The target was a GCN5-related N-acetyltransferase from Kangiellaceae, possibly represented here by a single domain. Its binding site comprised a strand near the N-terminus, the adjoining loops and neighbouring helices.

Target sequence: MKTSQETVIKVPVLETERLILRHYQQSDLPAYYEMMADPDITRYLFSGKPMSKHDAWRSMATMAGHWMLNGYGQWALEEKSTGRFVGRAGLIQPEGWPAIEAGWVLHKSAWGKGYATEAGQAAIGYGFEVLNQERIISMIQPDNVPSIKVAERLGESLSKKITLFGIDALEYAIDREAYQKLYK

Starting minibinder, 63 residues: MSRRLRERAERLLERLRRRYPSRDARITIIYDPRRNRFIIIVRYGGREDIYEVNPRAIYHFVR

Folding the sequences together gives this model.
């Protein structure tokens, strides 16, 4: 029986043309493990290496926990045509981040479909319109050219070079003025 | 208002009417011209679901 002292975490659902951005669920784990074990994906993540199932599970739990701690986060991405988990995307600001960040990670089966841009546009709109942000960044390693192109398609521009926890990255950014011009 | 925005709102309304029989639910539709979006509110069983339809997406705020 639910009581008035229970904690309820409410994660809004965003629906784009081809994607549902929703909270994580147990059935996502097999595809999530496959995604996080792929060195072509993980070389650009904070870990730099493929993850074990244990570490991938902790990674998803951390993304879900961000919602609890901050009231926003990254969503699980579901492809509408198949009902399958295809990645994660959204907004994060872990301890030590200089600003709220838009990020995306796609399962390889979903590459080349424009899904990172589609999900990223919904997330950026959410950040400016619901979270009332003035500026959103993405920190991207210089040789991660595909992610740089996504950031550019989102309307982000190179702001500066940054080192975070010993990792060199490019900070791409979009402010509210640029958002309003591009996302009309 | 754009054609895509109106079409997205219409498709959502069709889905909501199928999901919530009209006898048991009330659907309110509001257009906000300042933000160029529809707000759709579904009230049923003492609960309230809110959808915002904007040019790029539908936001569903869970209640």
């Amino acid at each position: 029986m639910k009581t008035s002292q229970e904690t309820v975490i409410k994660v809004p659902v965003l629906e784009t043309e081809r994607l549902i951005l929703r909270h994580y669920q147990q059935s996502d784990l097999p595809a999530y493990y496959e995604m996080m074990a792929d060195p072509d994906i993980t070389r650009y993540l904070f870990s730099g290496k493929p993850m074990s199932k244990h570490d991938a599970w902790r990674s998803m739990a951390t993304m879900a926990g961000h919602w609890m701690l901050n009231g926003y986060g990254q969503w699980a991405l579901e492809e509408k045509s198949t009902g399958r988990f295809v990645g994660r995307a959204g907004l994060i600001q872990p301890e030590g981040w200089p600003a709220i960040e838009a990020g995306w990670v796609l399962h390889k089966s979903a590459w080349g479909k424009g899904y990172a841009t589609e999900a990223g546009q919904a997330a950026i709109g959410y950040g400016f319109e619901v979270l009332n942000q003035e500026r959103i960044i993405s920190m991207i390693q210089p040789d991660n050219v595909p992610s740089i192109k996504v950031a550019e398609r989102l309307g982000e521009s190179l702001s500066k070079k940054i080192t975070l926890f010993g990792i060199d990255a490019l900070e791409y950014a979009i402010d509210r003025e640029a958002y309003q011009k591009l996302y009309k | 208002m754009s054609r895509r925005l109106r079409e997205r709102a219409e498709r959502l309304l069709e889905r909501l009417r199928r999901r919530y029989p009209s006898r048991d639910a009330r659907i309110t539709i509001i257009y906000d011209p300042r933000r160029n979006r529809f707000i759709i509110i579904v009230r049923y069983g003492g609960r309230e679901d809110i959808y915002e339809v904007n040019p790029r997406a539908i936001y569903h705020f869970v209640r």

All structures, and all gains, losses and ties in binding, were computed rather than measured. A script chose the substitutions, and each mutant was built on and compared with the best design up to that point, termed the baseline.

In the starting model, the binder's fourth strand paired with the target strand through backbone hydrogen bonds from Ile58 to target Glu15 and from His60 to target Val13. Binder Tyr59 lay against target Leu14, Tyr126 and Val130 and hydrogen-bonded to the backbone of Ala122 and Tyr126, while binder Phe61 rested on target Pro12 and Val130. Binder Arg56 engaged target Tyr183, and Arg8 and Arg15 of the binder helix formed salt bridges with target Glu17 and Glu15, respectively.

Predicted affinity after Asn36→Gly and His60→Arg stood below that of the baseline. Binder position 36, in the second strand, had no stable target contact with either residue. Arg60 kept the histidine's backbone pairing and packing with target Val13, but binder Tyr59 lost its hydrogen bond to target Ala122. A flexible glycine may have destabilised the binder's sheet, although the two substitutions were not separated.

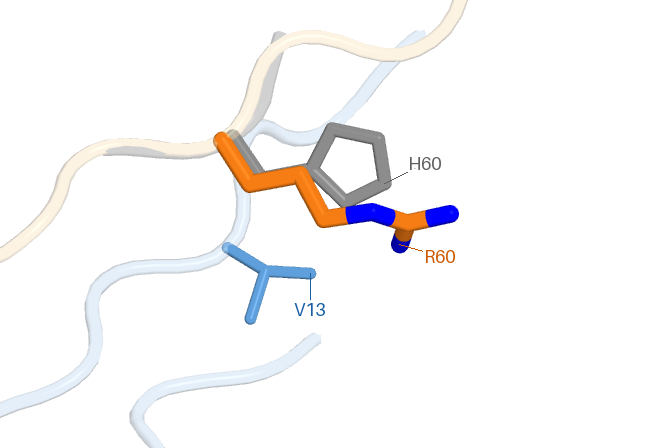
His60→Arg beside target Val13, with the old side chain in gray, the new one in orange and the target in blue. These views use one predicted model apiece and draw its polar contacts as dashes; the description keeps to bonds found in a majority of the models.

The mutant carrying Arg11→His, His60→Ala and Phe61→Met looked, in the prediction, like a far worse binder than the baseline. It could not be placed reliably on the target, so its contacts were unknown. Arg11 in the binder helix had only grazed target Glu17, whereas His60 and Phe61 had covered target Val13, Pro12 and Val130. Removing both rings from the pairing strand plausibly cost important packing.

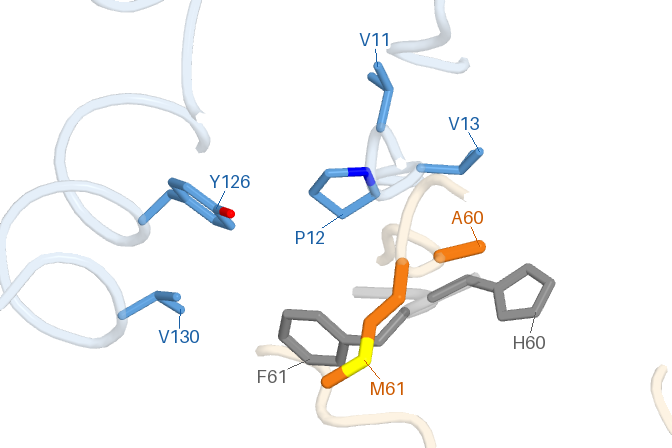
Phe61→Met and His60→Ala, overlaid on the baseline pose, with target Pro12, Val13, Tyr126 and Val130.

The Arg56→Leu mutant was assessed against the baseline, and its predicted binding was judged about equivalent. In this binder loop, arginine had lain against target Tyr183 and hydrogen-bonded to its backbone. Leucine gave up that bond but contacted both Tyr183 and target Gln121, while binder Tyr59 lost its bond to target Ala122. The added packing may have offset the lost polar contacts. The substitution was not retained.

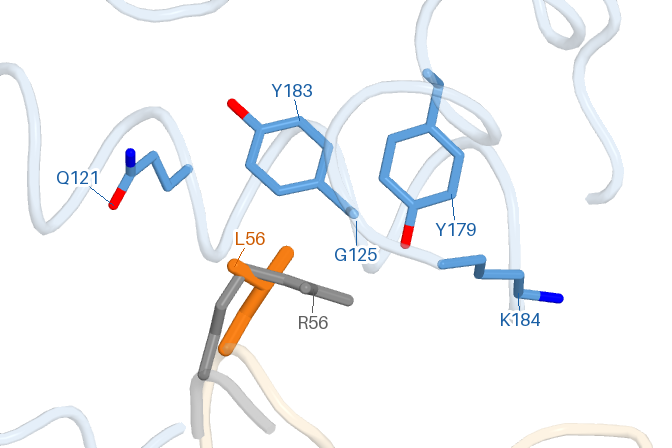
Arg56→Leu among target Gln121, Tyr179 and Tyr183.

The mutant with Ile58→Glu, Tyr59→Leu and Phe61→Tyr, set against the baseline, was computed to be a much weaker binder. No dependable complex emerged. All three substitutions fell in the pairing strand. Glu58 would have brought a like charge beside target Glu15, Leu59 lacked the tyrosine's ring and hydroxyl, and Tyr61 added a polar group near nonpolar target Pro12 and Val130. Any of these could have contributed.

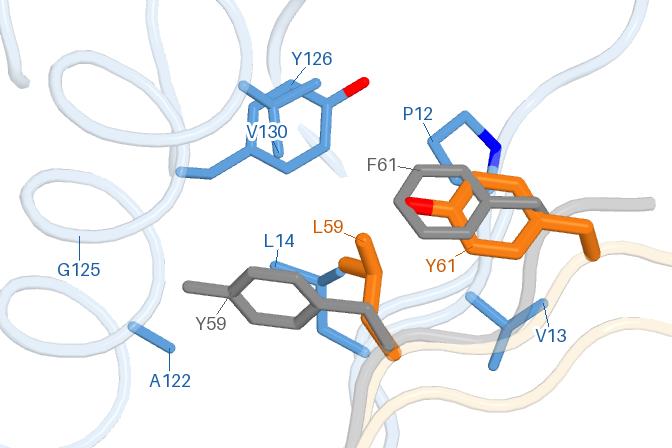
Tyr59→Leu and Phe61→Tyr, overlaid on the baseline pose, with target Pro12, Leu14, Tyr126 and Val130.

With Arg15→His and Pro55→Lys, the modelled association with the target seemed to deteriorate. Histidine, shorter than arginine and mostly uncharged, lost the salt bridge from the binder helix to target Glu15. In the binder loop, Lys55 hydrogen-bonded to the backbone of target Lys184, which proline had only brushed. Binder Arg37 and Tyr59 also gained packing against target Glu129 and Gly125, respectively. The lost salt bridge may have outweighed these additions.

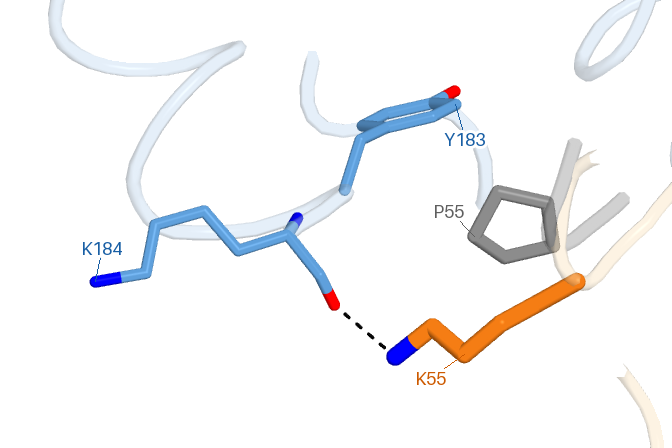
Pro55→Lys beside target Tyr183 and Lys184.

Predicted affinity after Ile30→Arg, Asn54→Arg and Arg63→Asp stood roughly level with that of the baseline. Position 30, in the binder's first strand, made no persistent target contact before or after. Arg54, in the third strand, formed a salt bridge with target Glu129 where asparagine had had no steady partner. The terminal Asp63 formed another with target Lys10, which arginine had scarcely reached. Exposed charge pairs often yield little because water competes for them, which may explain the tie. The baseline was kept.

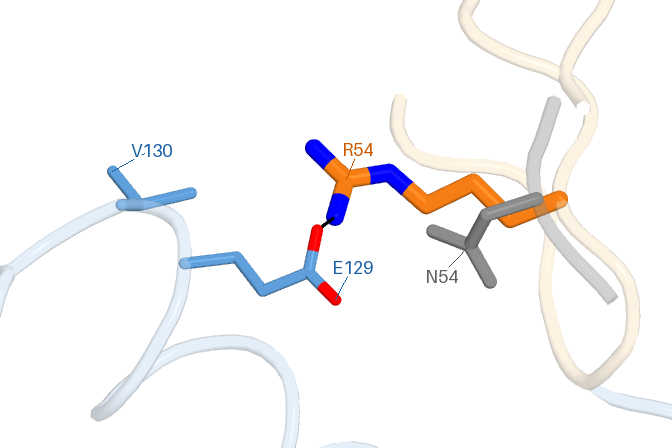
Asn54→Arg beside target Glu129 and Val130.

The mutant with Arg56→His and Val62→Asp looked, by computation, like neither a better nor a worse binder than the baseline. Like leucine before it, His56 lay against target Gln121 and Tyr183 without the arginine's hydrogen bond, suggesting some tolerance at this position. In the binder's tail, Val62 had skimmed target Lys10, Val11 and Pro12, and aspartate skimmed only Lys10. Binder Tyr59 gained contact with target Gly125. Neither substitution was carried forward.

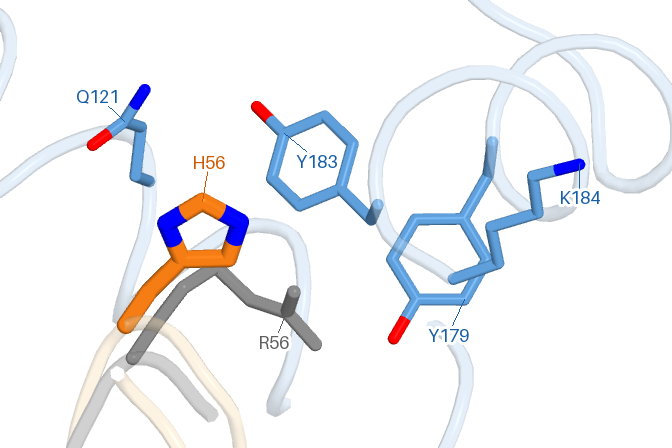
Arg56→His among target Gln121, Tyr179 and Tyr183.

When the mutant with Tyr59→Glu and Phe61→Gln was assessed against the baseline, its predicted binding was judged far worse. Its position on the target was unresolved. The two aromatic residues had covered a largely nonpolar patch formed by target Pro12, Leu14, Tyr126 and Val130. Burying a carboxylate and an amide there would probably have cost hydration while returning little hydrophobic contact.

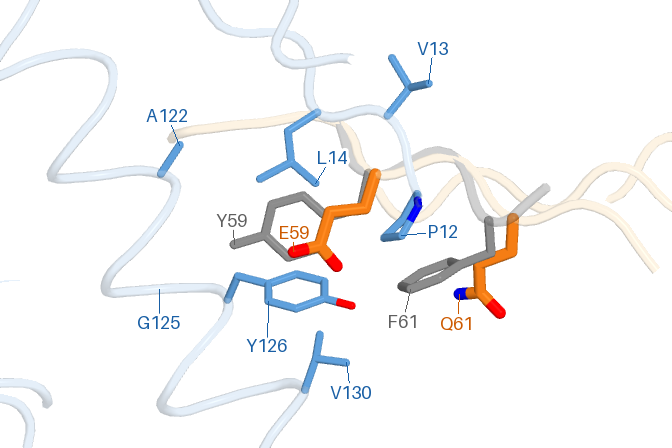
Tyr59→Glu and Phe61→Gln, overlaid on the baseline pose, with target Pro12, Leu14, Tyr126 and Val130.

The mutant with Pro55→Asn, Arg56→Leu and Arg63→Asp, set against the baseline, was predicted to be a stronger binder. Whereas proline had hardly met the target, Asn55 hydrogen-bonded to the backbone of target Tyr183, as Arg56 had done previously. Leu56 packed against target Gln121 and Tyr183, and Asp63 stayed in marginal contact with target Lys10. Since Leu56 alone had been neutral, the loop may have benefited from having both the packing and the hydrogen bond, although no single substitution could be credited. All three entered the new baseline.

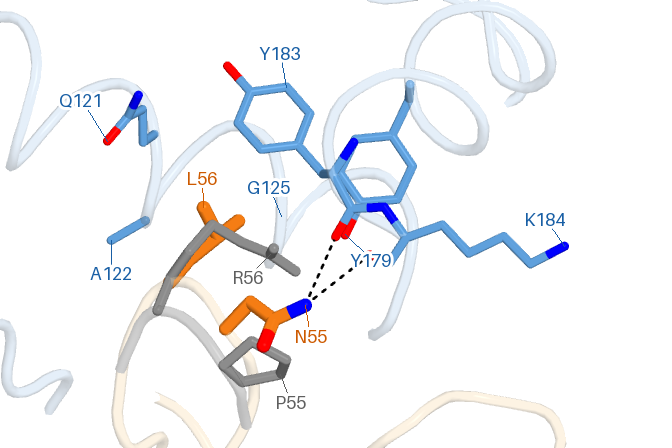
Arg56→Leu and Pro55→Asn with target Gln121, Tyr179, Tyr183 and Lys184.

With Arg8→Lys, Ile58→Leu and Tyr59→Trp, the computed association seemed to deteriorate sharply. No trustworthy binding mode was found. In the baseline, binder Arg8 now only brushed target Glu17, Ile58 paired with target Glu15, and Tyr59 sat among target Leu14, Gly125, Tyr126 and Val130. Tryptophan may have been too bulky for that space, and leucine, which favors strands less than isoleucine does, may have loosened the pairing.

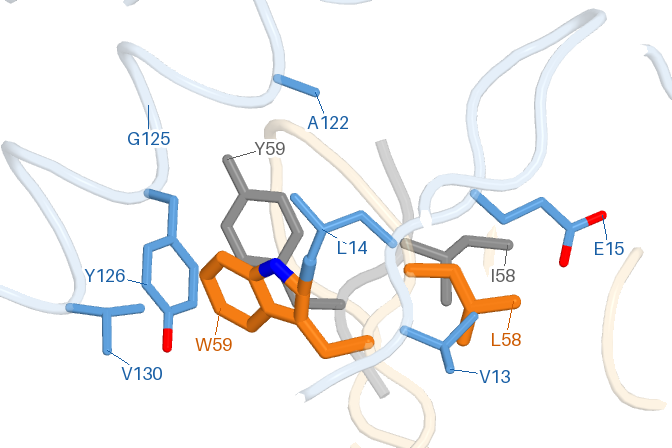
Tyr59→Trp and Ile58→Leu with target Leu14, Glu15, Gly125, Tyr126 and Val130.

Predicted affinity after Arg8→Lys, Leu56→Val and Ala57→Glu stood far below that of the baseline. The complex was too uncertain for contacts to be assigned. Binder Arg8 had been peripheral, but Leu56 had reached target Gln121 and Tyr183, which the shorter valine might not do. Binder Ala57, at the start of the pairing strand, had lightly touched target Glu15, Thr16 and Ala122, so glutamate there could have caused both crowding and charge repulsion.

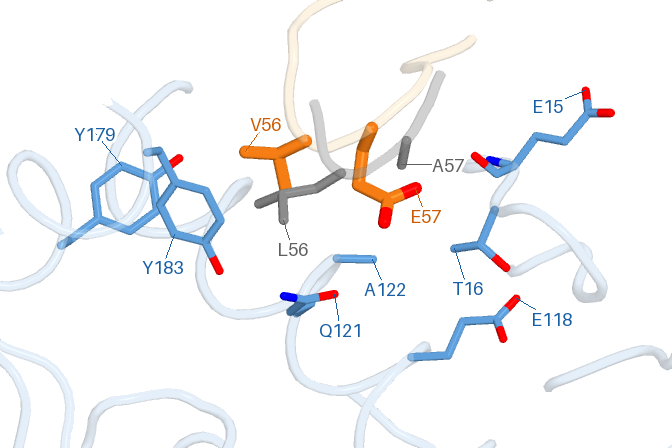
Leu56→Val and Ala57→Glu with target Glu15, Glu118, Gln121, Ala122 and Tyr183.

The mutant carrying Arg4→Leu, Tyr59→Asp and His60→Phe looked like a much worse binder than the baseline in the prediction. It adopted no well-defined position on the target. Arg4, in the binder helix, had lacked a stable target contact, whereas His60 had paired with target Val13. A short, charged aspartate in the nonpolar site of binder Tyr59 was a likely cause, consistent with the Glu59 mutant, but neither acidic residue was tested alone.

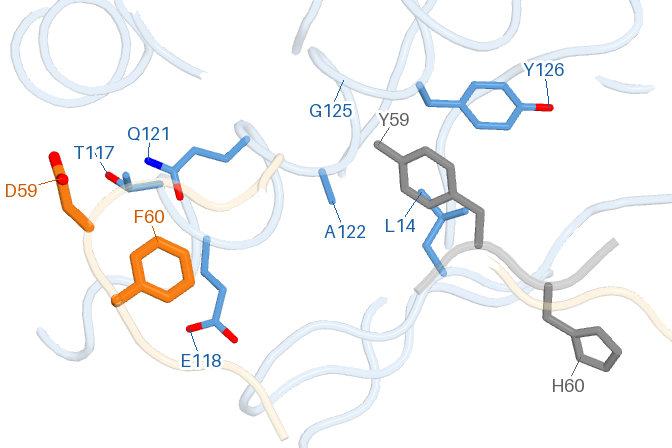
Tyr59→Asp and His60→Phe, overlaid on the baseline pose, with target Leu14, Ala122, Gly125 and Tyr126.

The mutant with Glu52→Leu and Tyr59→Ile was assessed against the baseline, and its predicted binding was judged better. Ile59 kept the packing against target Leu14 and Tyr126 but gave up the tyrosine's hydrogen bonds and its contacts with target Gly125 and Val130. Leu52, in the binder's third strand, lightly touched target Glu129 and Val130, where glutamate had made no stable contact. Binder Asn54 gained a hydrogen bond to target Glu129, and Leu56 reached target Tyr179. Conversely, binder Arg11 lost a salt bridge to target Glu17, and His60 and Phe61 lost packing against target Val13 and Tyr126, respectively.

These contacts alone did not explain the gain. Isoleucine may have suited the strand while keeping the site hydrophobic, or removing a negative charge near target Glu129 may have helped. Both substitutions were carried forward.

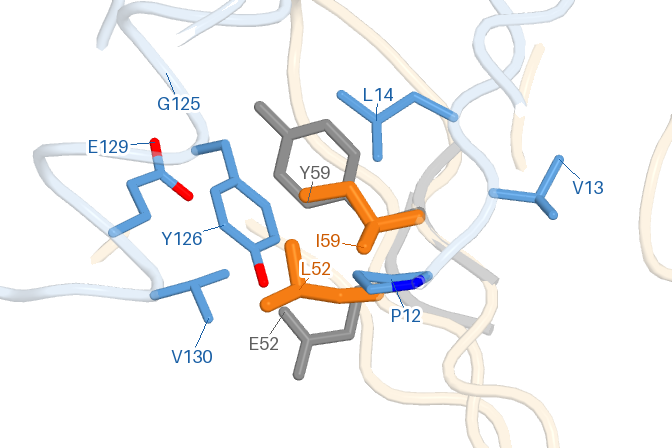
Tyr59→Ile and Glu52→Leu with target Leu14, Tyr126, Glu129 and Val130.

The mutant with Arg15→Lys, Arg37→His and His60→Lys, set against the baseline, was computed to be a weaker binder. Lys15 preserved the salt bridge with target Glu15, and Lys60 preserved the backbone pairing with target Val13. In the binder's second strand, however, the salt bridge from Arg37 to target Glu129 became a hydrogen bond from histidine. Binder Ile58 and Phe61 also lost packing against target Glu15 and Pro12, respectively. The missing charge pair, the looser strand or both could have been responsible.

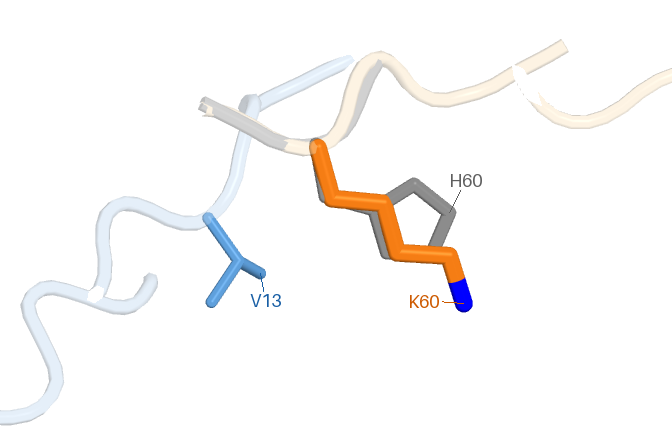
His60→Lys beside target Val13.

With Asn54→Ile, the modelled association with the target seemed to improve. Asparagine, in the binder's third strand, had contacted and hydrogen-bonded to target Glu129. Isoleucine dropped the bond and lay against both Glu129 and Gly125 of the target helix. Binder Arg35 gained a backbone hydrogen bond to target Lys184 and Ala57 settled against target Ala122, while Leu56 lost contact with target Tyr179. This lone substitution accounted for the gain, perhaps because a branched nonpolar side chain covered the helix surface left open by glycine. It was retained.

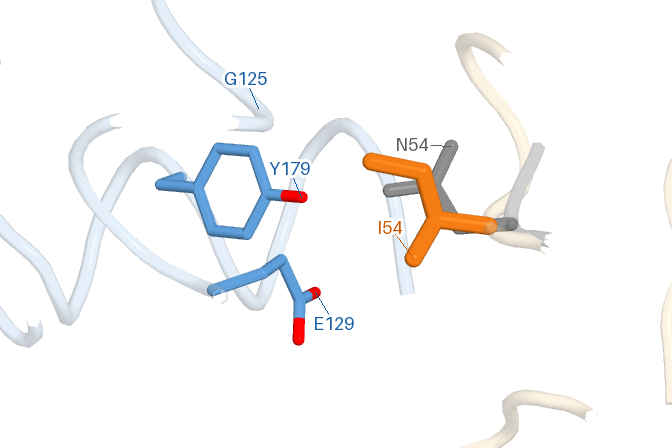
Asn54→Ile with target Gly125, Glu129 and Tyr179.

The best design overall thus carried Glu52→Leu, Asn54→Ile, Pro55→Asn, Arg56→Leu, Tyr59→Ile and Arg63→Asp. It was predicted to bind far better than the starting design, and its interface was modelled with confidence.

Final sequence: MSRRLRERAERLLERLRRRYPSRDARITIIYDPRRNRFIIIVRYGGREDIYLVINLAIIHFVD

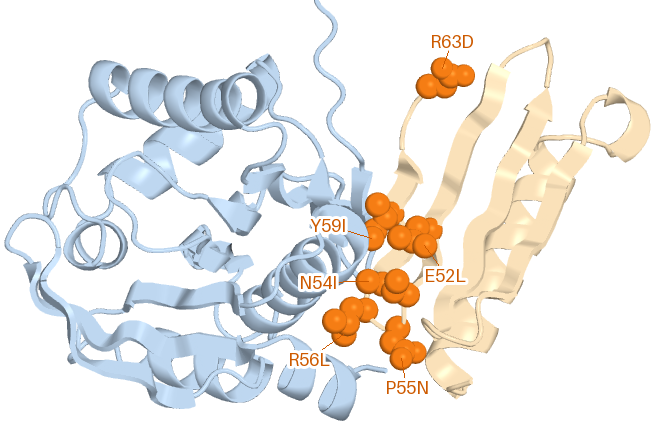
The final complex, with the target in pale blue, the binder in pale orange and side chains that differ from the start as orange spheres.

Overall, the predictions favored a binder strand that paired with target Glu15 and Val13 through the backbone of Ile58 and His60 and presented hydrophobic side chains at positions 59 and 61. Ile59 covered target Leu14 and Tyr126 without needing a ring or hydroxyl, and Phe61 covered target Pro12 and Val130. Toward the target helices, they favored nonpolar Ile54 over target Gly125, small Ala57 against target Ala122, and Leu56 with a hydrogen-bonding Asn55 at target Tyr183. At the rim, the favored design kept Arg15 and Arg37 paired with target Glu15 and Glu129 and had an uncharged residue at position 52, whereas additional peripheral salt bridges brought no evident benefit.

The predictions disfavored mutants with acidic residues at binder positions 57 to 59, tryptophan at 59, replacements for His60 or Phe61, or histidine in place of either rim arginine. Each of these occurred alongside other substitutions, so their individual costs remained inferences.